Researcher: The target is a universal stress protein from Ferrovum sp., and the binder is a nanobody. Where do they meet?

Target: MFTHLLIATDGSELSHKALTGGLGLAKDLQAKVTVYCAVIQYLPTSEFIVESPLEVMKQLEGIVDQHLAEAQTLACSLKVPIETRKSIELSAYEGIIECARAQGCDLILMASHGRRGLTGLILGSETQKVLTHSKIPVLVFR

Starting nanobody: EVQLVESGGGLVQAGGSLRLSCVASGINVEDSLLAWYRQPPGNERDWVATILGGLILYADSVKGRFTVSRDNAKNTLYLQMNSLEPEDTATYYCWDYINLIWGQGTLVTVSS

Computed backbone of the complex, before any changes:
């Protein structure tokens, strides 16, 4: 049963809700938590995918490190131990699925991008891809 | 706005039963990640049960005695409490993990 949760974060307000709710759930279930954030490769110069310059990638990794540090601070305040993971990816969904597999997670929690005030909610493209490709259950925070 | 409103609390003798209700607005209980918690007098809130899709998870202290269900047409989450003991005396709360919202609580007192 759910013993190891992966919580994906991108530093957004909605992903912070997923982190807060997910940490509460993990505490209730006495589950391990991995918090994951992808470092998305920057593609500045071509319609083909190219690896970002080293300096741009250092800045992107620094932003991800800040997001993970914020997650650690929140987890400490909620008295929930976590481990953090990052990886360099072309797209976030691949990293989320691979991290869940590699860490032995049995549930993925992630935010979706929603538009309240319209007739419905719209899932973000990375969330749709995780739902399509994941072999384990996915909770989506809206 | 999201609101959770608990009801059904009261005084009951040990061995008795009660059913608590948590009426939701601003969300659908069918699509939500919800829990029951309780706060015994003078103590911290304790987890009771979580409903997660079609799966319901219970704290060991209530397994076999408490049952969670929902009525989607009434947008209501229920907690059926059987074989009540004085240790079950608490204010019972409904919690929404997604919206981070508590209800106001309903008091259950179990007398010996």
């Amino acid at each position: 049963m759910f013993t190891h949760l992966l919580i994906a974060t991108d530093g957004s307000e909605l992903s912070h809700k997923a982190l807060t709710g997910g940490l509460g759930l993990a505490k209730d279930l006495q589950a391990k938590v991995t918090v994951y954030c992808a470092v998305i490769q920057y593609l500045p110069t071509s319609e083909f995918i190219v690896e970002s310059p080293l300096e741009v990638m250092k800045q992107l990794e620094g932003i991800v490190d800040q997001h993970l540090a914020e997650a650690q601070t929140l987890a400490c305040s909620l008295k929930v131990p976590i481990e953090t993971r990052k990886s360099i990816e072309l797209s976030a969904y691949e990293g989320i699925i691979e991290c869940a597999r590699a860490q032995g997670c049995d549930l993925i929690l992630m935010a979706s991008h929603g538009r309240r005030g319209l007739t419905g909610l719209i899932l973000g493209s990375e969330t749709q891809k995780v739902l399509t490709h994941s072999k384990i259950p996915v909770l989506v925070f809206r | 706005e999201v609101q959770l409103v608990e009801s059904g609390g009261g005084l009951v003798q040990a061995g008795g039963s009660l059913r608590l209700s948590c009426v939701a607005s601003g969300i659908n209980v069918e699509d939500s990640l919800l829990a029951w918690y309780r706060q015994p007098p003078g103590n911290e809130r304790d987890w009771v049960a979580t409903i997660l899709g079609g799966l319901i998870l219970y704290a060991d202290s209530v397994k076999g005695r408490f049952t969670v269900s929902r009525d989607n047409a009434k947008n209501t989450l229920y907690l059926q409490m059987n074989s009540l003991e004085p240790e079950d005396t608490a204010t019972y709360y409904c919690w929404d993990y997604i919206n981070l919202i508590w209800g106001q609580g309903t008091l259950v007192t179990v007398s010996s």

Modeller: On a largely hydrophobic patch formed by the target's helix residues Thr20, Gly24, Leu25, Asp28 and Leu29, strand residues Leu139 and Phe141, and Phe2 near the N terminus. Every structure and change in binding here is computed, not measured. Numbering runs sequentially along each chain, without an antibody scheme.

The binder's framework Tyr37 hydrogen-bonds to Asp28, while Trp47 rests against Asp28 and Leu29. In CDR2, Leu52 meets Phe2 and Leu139, Leu55 meets Phe2, and Leu57 meets Leu29. In CDR3, Tyr97 covers Gly24 and Leu25 and hydrogen-bonds to Asp28, Ile98 touches Phe141, and Leu100 touches Thr20.

Researcher: What do the binder swaps L52R and L57S do?

Modeller: Predicted affinity is far lower, and no reliable complex emerges. Both leucines lie against greasy target side chains, which probably accommodate a charged arginine and a small polar serine badly. The starting design stays.

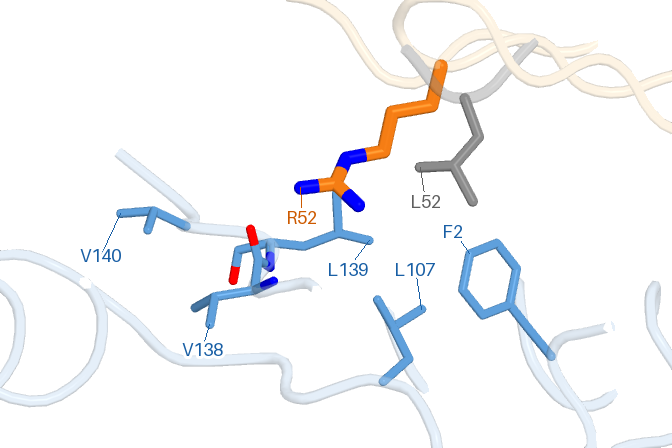
L52R overlaid on the earlier pose near target Phe2 and Leu139, with the old side chain gray, the new one orange and target residues blue. Dashes in these pictures mark polar contacts in a single prediction; the discussion ignores those that don't recur across predictions.

Researcher: And L52K, L57F and L100A?

Modeller: They make a much poorer predicted binder, with no trustworthy placement. Lysine would bring charge to the target's Phe2 and Leu139, phenylalanine adds bulk by Leu29, and alanine may fall short of Thr20. Any could be responsible.

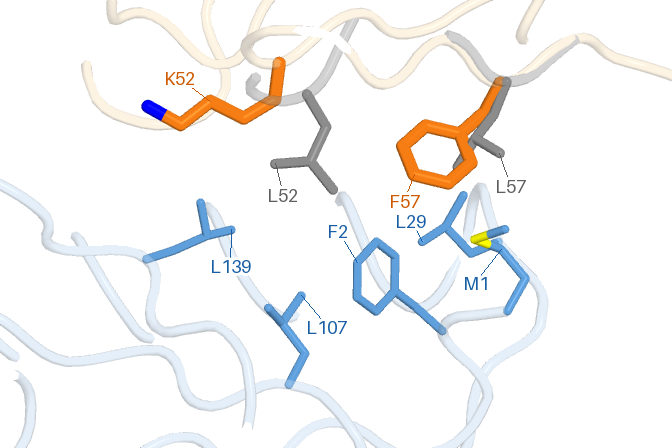
L52K and L57F overlaid on the earlier pose near target Phe2, Leu29 and Leu139.

Researcher: What about L33S with I98L?

Modeller: Far lower predicted affinity, and the docking is uncertain. CDR1's Leu33 only grazes the target's Leu25 and Leu139, but serine may leave that surface uncovered. Leucine at 98 stays hydrophobic while moving the branch point beside target Phe141.

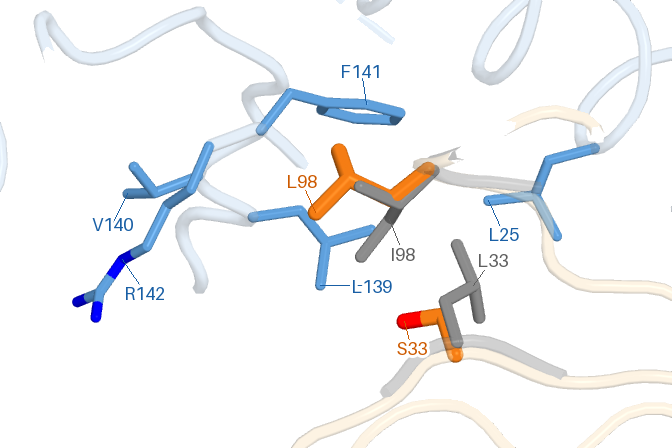
L33S and I98L overlaid on the earlier pose near target Leu25, Leu139 and Phe141.

Researcher: How do T50S and L57I fare?

Modeller: This is a much poorer predicted binder, without a dependable pose. In CDR2, Thr50 brushes the target's Leu25 and Asp28, and Leu57 leans on Leu29. Both swaps are conservative, and those contacts don't explain so large a drop.

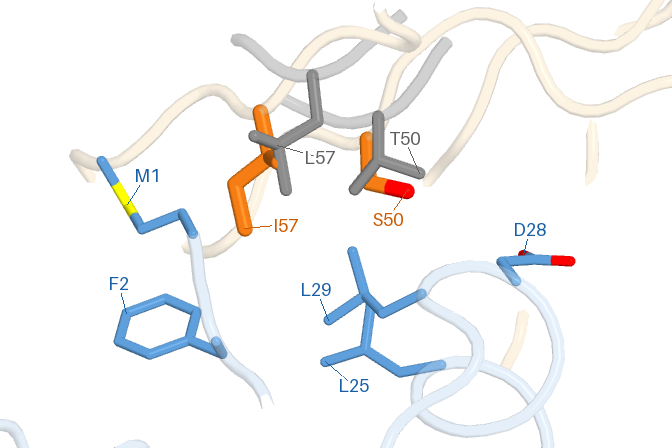
T50S and L57I near target Leu25, Asp28 and Leu29.

Researcher: The next step combines L52Y, Y97M and I98L.

Modeller: Predicted affinity is much lower, and new contacts can't be assigned. Methionine lacks the ring Tyr97 lays over the target helix and the hydroxyl it offers Asp28. That is a plausible cost, though the swaps facing target Leu139 and Phe141 may contribute.

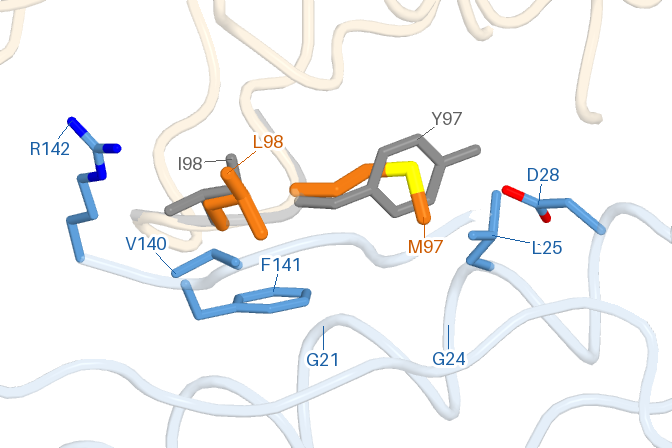
Y97M and I98L overlaid on the earlier pose near target Gly24, Asp28 and Phe141.

Researcher: What happens with L57I and Y97K?

Modeller: The result is a far poorer predicted binder with no settled position. Lysine might seem a natural partner for the target's Asp28, but it probably cannot replace a flat ring over Gly24. Isoleucine beside target Leu29 is also suspect, having appeared in an earlier loss.

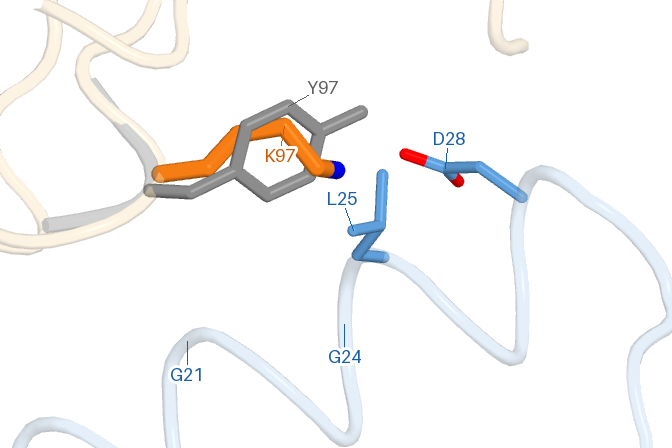
Y97K overlaid on the earlier pose near target Gly24, Leu25 and Asp28.

Researcher: And L55I with L100R?

Modeller: Much lower predicted affinity, with no credible complex. Isoleucine changes the shape presented to the target's Phe2, and arginine replaces a compact nonpolar contact at Thr20 with a long charged chain. Their effects can't be separated.

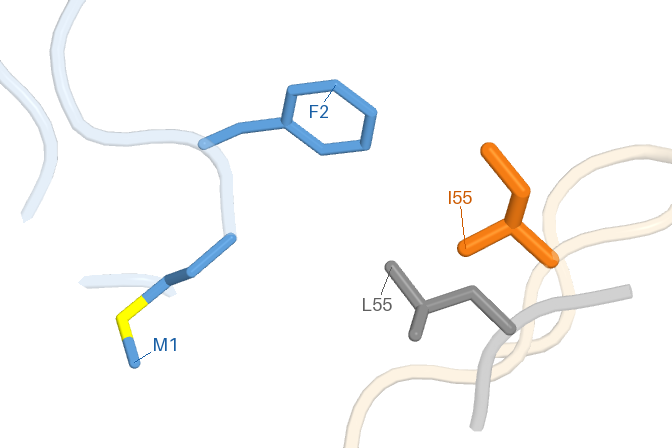
L55I near target Met1 and Phe2.

Researcher: What do T50N and L100M give?

Modeller: A far poorer predicted binder, whose placement is unresolved. Asparagine would put an amide near the target's Leu25, and methionine is more flexible than the leucine against Thr20. Neither obviously accounts for the size of the loss.

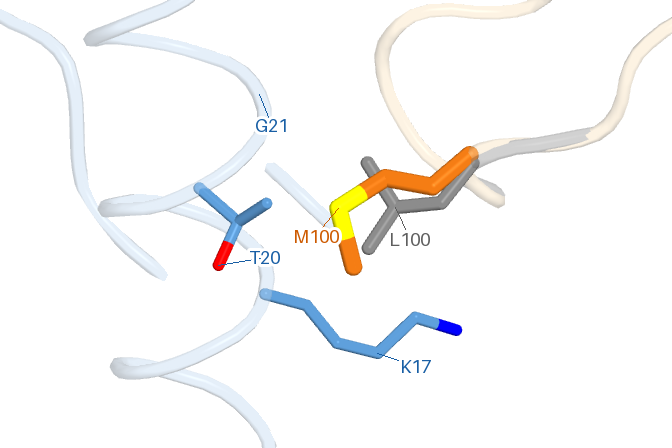
L100M overlaid on the earlier pose near target Lys17, Thr20 and Gly21.

Researcher: How about L52F, Y97R and L100N?

Modeller: Predicted affinity falls steeply, leaving no pose to trust. Phenylalanine keeps position 52 hydrophobic, but CDR3 trades its ring over the target's Gly24 and its leucine at Thr20 for charged and polar groups. Those could mask whatever phenylalanine does.

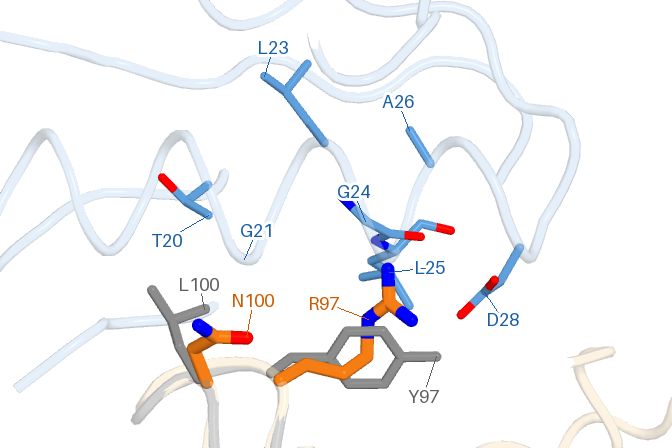
Y97R and L100N overlaid on the earlier pose near target Thr20, Gly24 and Asp28.

Researcher: And L57Q with Y97S?

Modeller: That pair gives a much poorer predicted binder that can't be placed reliably. Glutamine is a polar neighbour for the target's Leu29, and serine is probably too short to span Gly24, Leu25 and Asp28 as tyrosine does.

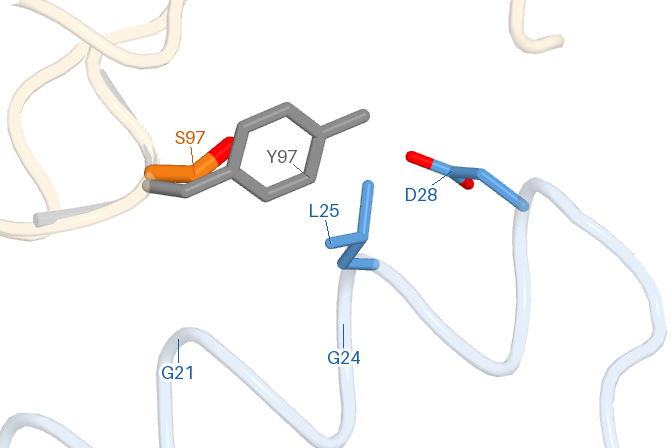
Y97S overlaid on the earlier pose near target Gly24, Leu25 and Asp28.

Researcher: The next step is L33I, L55Y and L100I.

Modeller: Predicted affinity is far lower, with the binding mode uncertain. The isoleucines alter branching near the target's Leu25 and Thr20, and tyrosine adds a ring beside Phe2. All remain largely hydrophobic, which suggests that shape matters too.

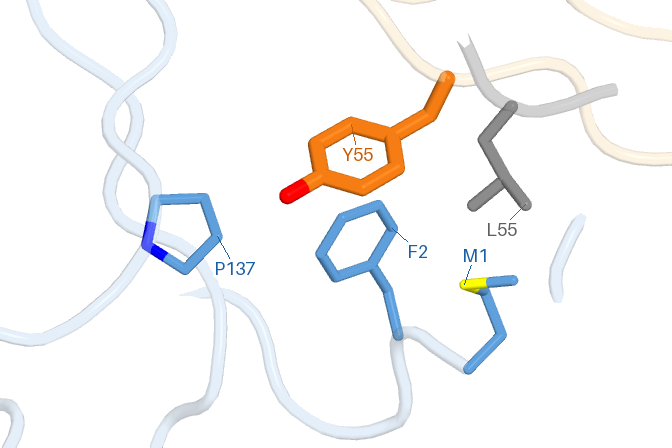
L55Y near target Met1, Phe2 and Pro137.

Researcher: What about N28T with L52W?

Modeller: This is a far better predicted binder, and it becomes the best design so far. Where Leu52 touches the target's Phe2 and Leu139, Trp52 lies against Leu139 and Val140. Nearby, the binder's Leu33 now sits on Gly21 and Phe141, and its Leu57 reaches Phe2 as well as Leu29. Binder position 28, in CDR1, has no lasting contact before or after, so a broad ring covering the strand is the likelier cause, though it isn't isolated.

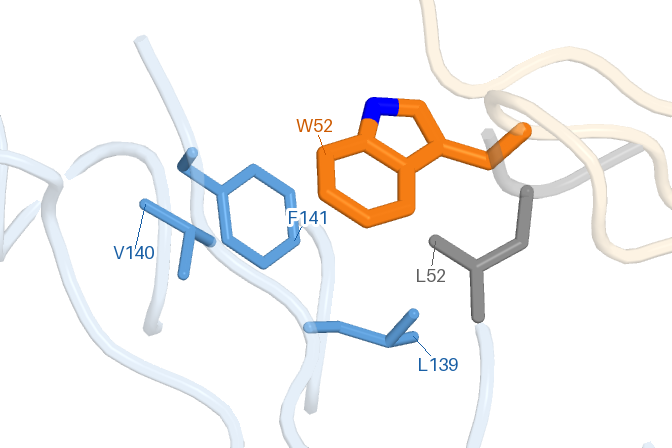
L52W near target Leu139, Val140 and Phe141, with the old binder overlaid on the new pose.

Researcher: From that design, what do W52A, L57G and Y97V do?

Modeller: They leave predicted affinity much lower, with no convincing complex. All three shrink side chains, presumably stripping cover from the target's strand, its Phe2 and Leu29, and its helix around Gly24. Valine's side chain also cannot hydrogen-bond to Asp28.

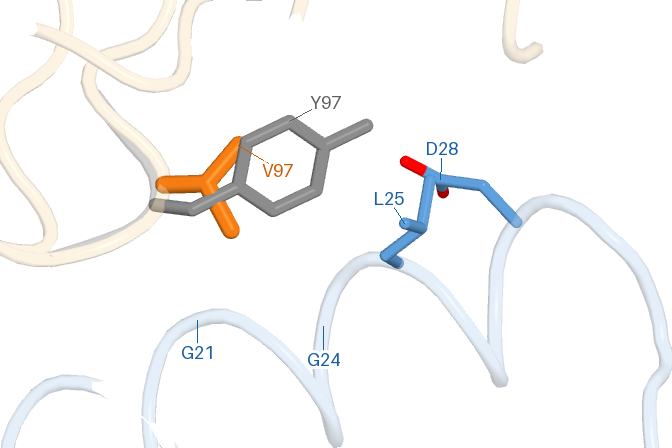
Y97V overlaid on the earlier pose near target Gly24, Leu25 and Asp28.

Researcher: And T50V, W52Y and Y97N?

Modeller: A far poorer predicted binder, modelled in a different pose. Binder position 50 moves from the target's Leu25 to Tyr42 and Val56, and position 52 from Leu139 and Val140 to Leu60. Asn97, away from the original helix, touches target Tyr42 and hydrogen-bonds to the backbone of Gln41 and Leu43. The move may reflect a spoiled fit at the original site.

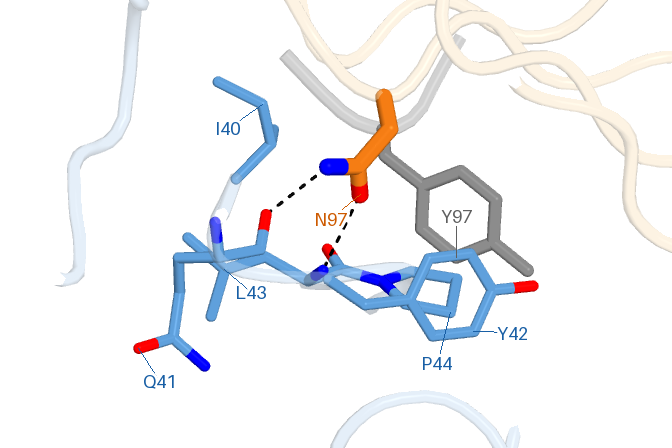
Y97N near target Gln41, Tyr42 and Leu43, with the old binder overlaid on the new pose.

Researcher: How do S32G, L33M and W52F fare?

Modeller: Predicted affinity is higher, so all three join N28T in the best design so far. Phe52 keeps the target's Leu139 and exchanges Val140 for Phe141. Met33 retains Gly21 and Phe141 and adds Leu25, which the binder's Tyr97 stops touching. Position 32 makes no consistent contact either way. A smaller ring and a flexible methionine may share the hydrophobic surface better, but the credit belongs to the set.

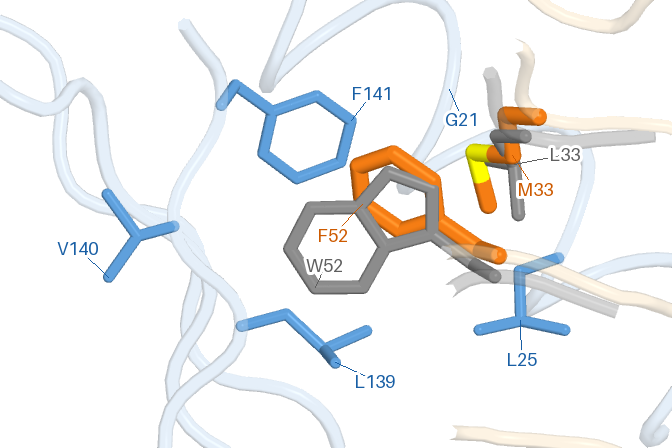
W52F and L33M near target Gly21, Leu25, Leu139 and Phe141.

Researcher: From there, what about F52W with L57Y?

Modeller: It is a poorer predicted binder, so neither is kept. The pose shifts: Trp52 holds the target's Leu139 but leaves Phe141 for Phe2, Leu107 and Pro137, while Tyr57 holds Leu29 and trades Phe2 for Met1. The binder's Met33 loses Gly21 and Phe141 and gains Leu139, and its Thr50 loses Leu25 as Tyr97 regains it. Since tryptophan features in an earlier gain, its fit probably depends on its neighbours.

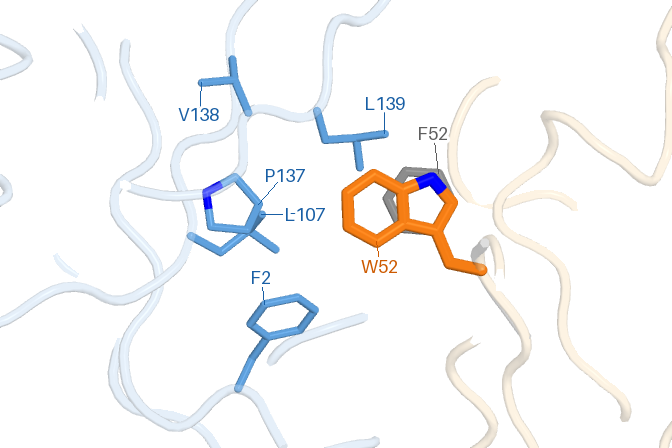
F52W near target Phe2, Leu107, Pro137 and Leu139, with the old binder overlaid on the new pose.

Researcher: And Y97F with L100Y?

Modeller: Predicted affinity is far lower, and no pose is dependable. Phenylalanine keeps the ring but lacks the hydroxyl that bonds to the target's Asp28. That hints the bond matters, although tyrosine at 100 could instead be too bulky beside target Thr20.

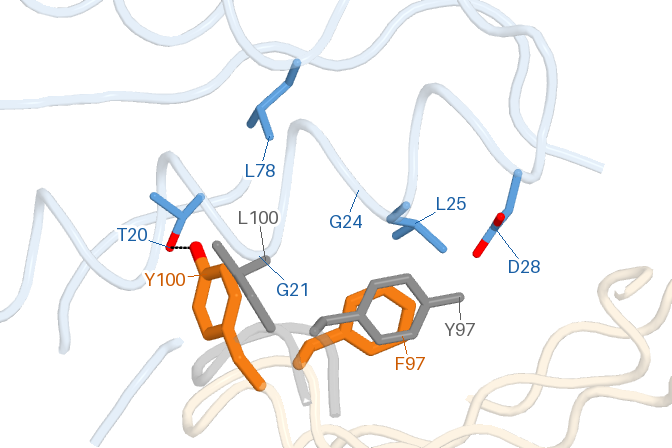
Y97F and L100Y near target Thr20, Gly24, Asp28 and Leu78.

Researcher: Which design is best overall?

Modeller: The one carrying N28T, S32G, L33M and L52F. It is a far better predicted binder than the start, with a confidently modelled interface.

Its sequence: EVQLVESGGGLVQAGGSLRLSCVASGITVEDGMLAWYRQPPGNERDWVATIFGGLILYADSVKGRFTVSRDNAKNTLYLQMNSLEPEDTATYYCWDYINLIWGQGTLVTVSS

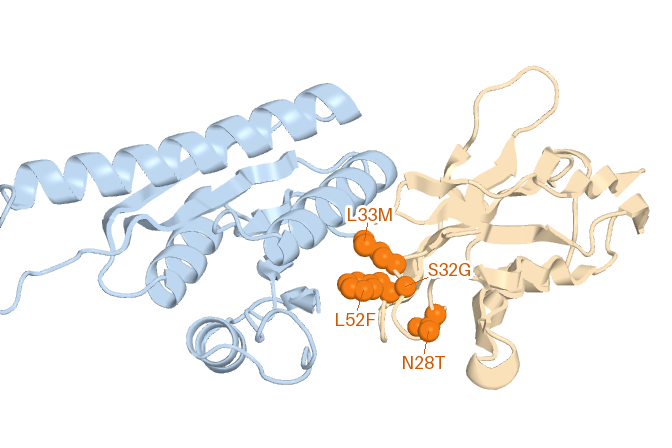
The whole final complex, with the target pale blue, the binder pale orange and side chains that differ from the start as orange spheres.

Researcher: So what does this target want from a binder?

Modeller: The predictions favor close-fitting hydrophobic cover, with hydrogen bonds to the target's Asp28 from the binder's Tyr37 and Tyr97. They favor an aromatic residue at binder position 52 against the target strand, best as phenylalanine alongside Met33, which bridges target Gly21, Leu25 and Phe141. Around these, the binder keeps Trp47 on Asp28 and Leu29, Thr50 on Leu25, Leu55 and Leu57 around Phe2, Ile98 on Lys17 and Phe141, and Leu100 on Thr20.

They disfavor charged or very small side chains in place of the hydrophobic contacts. Every step replacing the binder's Thr50, Leu55, Leu57, Tyr97, Ile98 or Leu100 lowers predicted affinity, even with similar side chains. Because the swaps always come in groups, each position's preference remains an inference.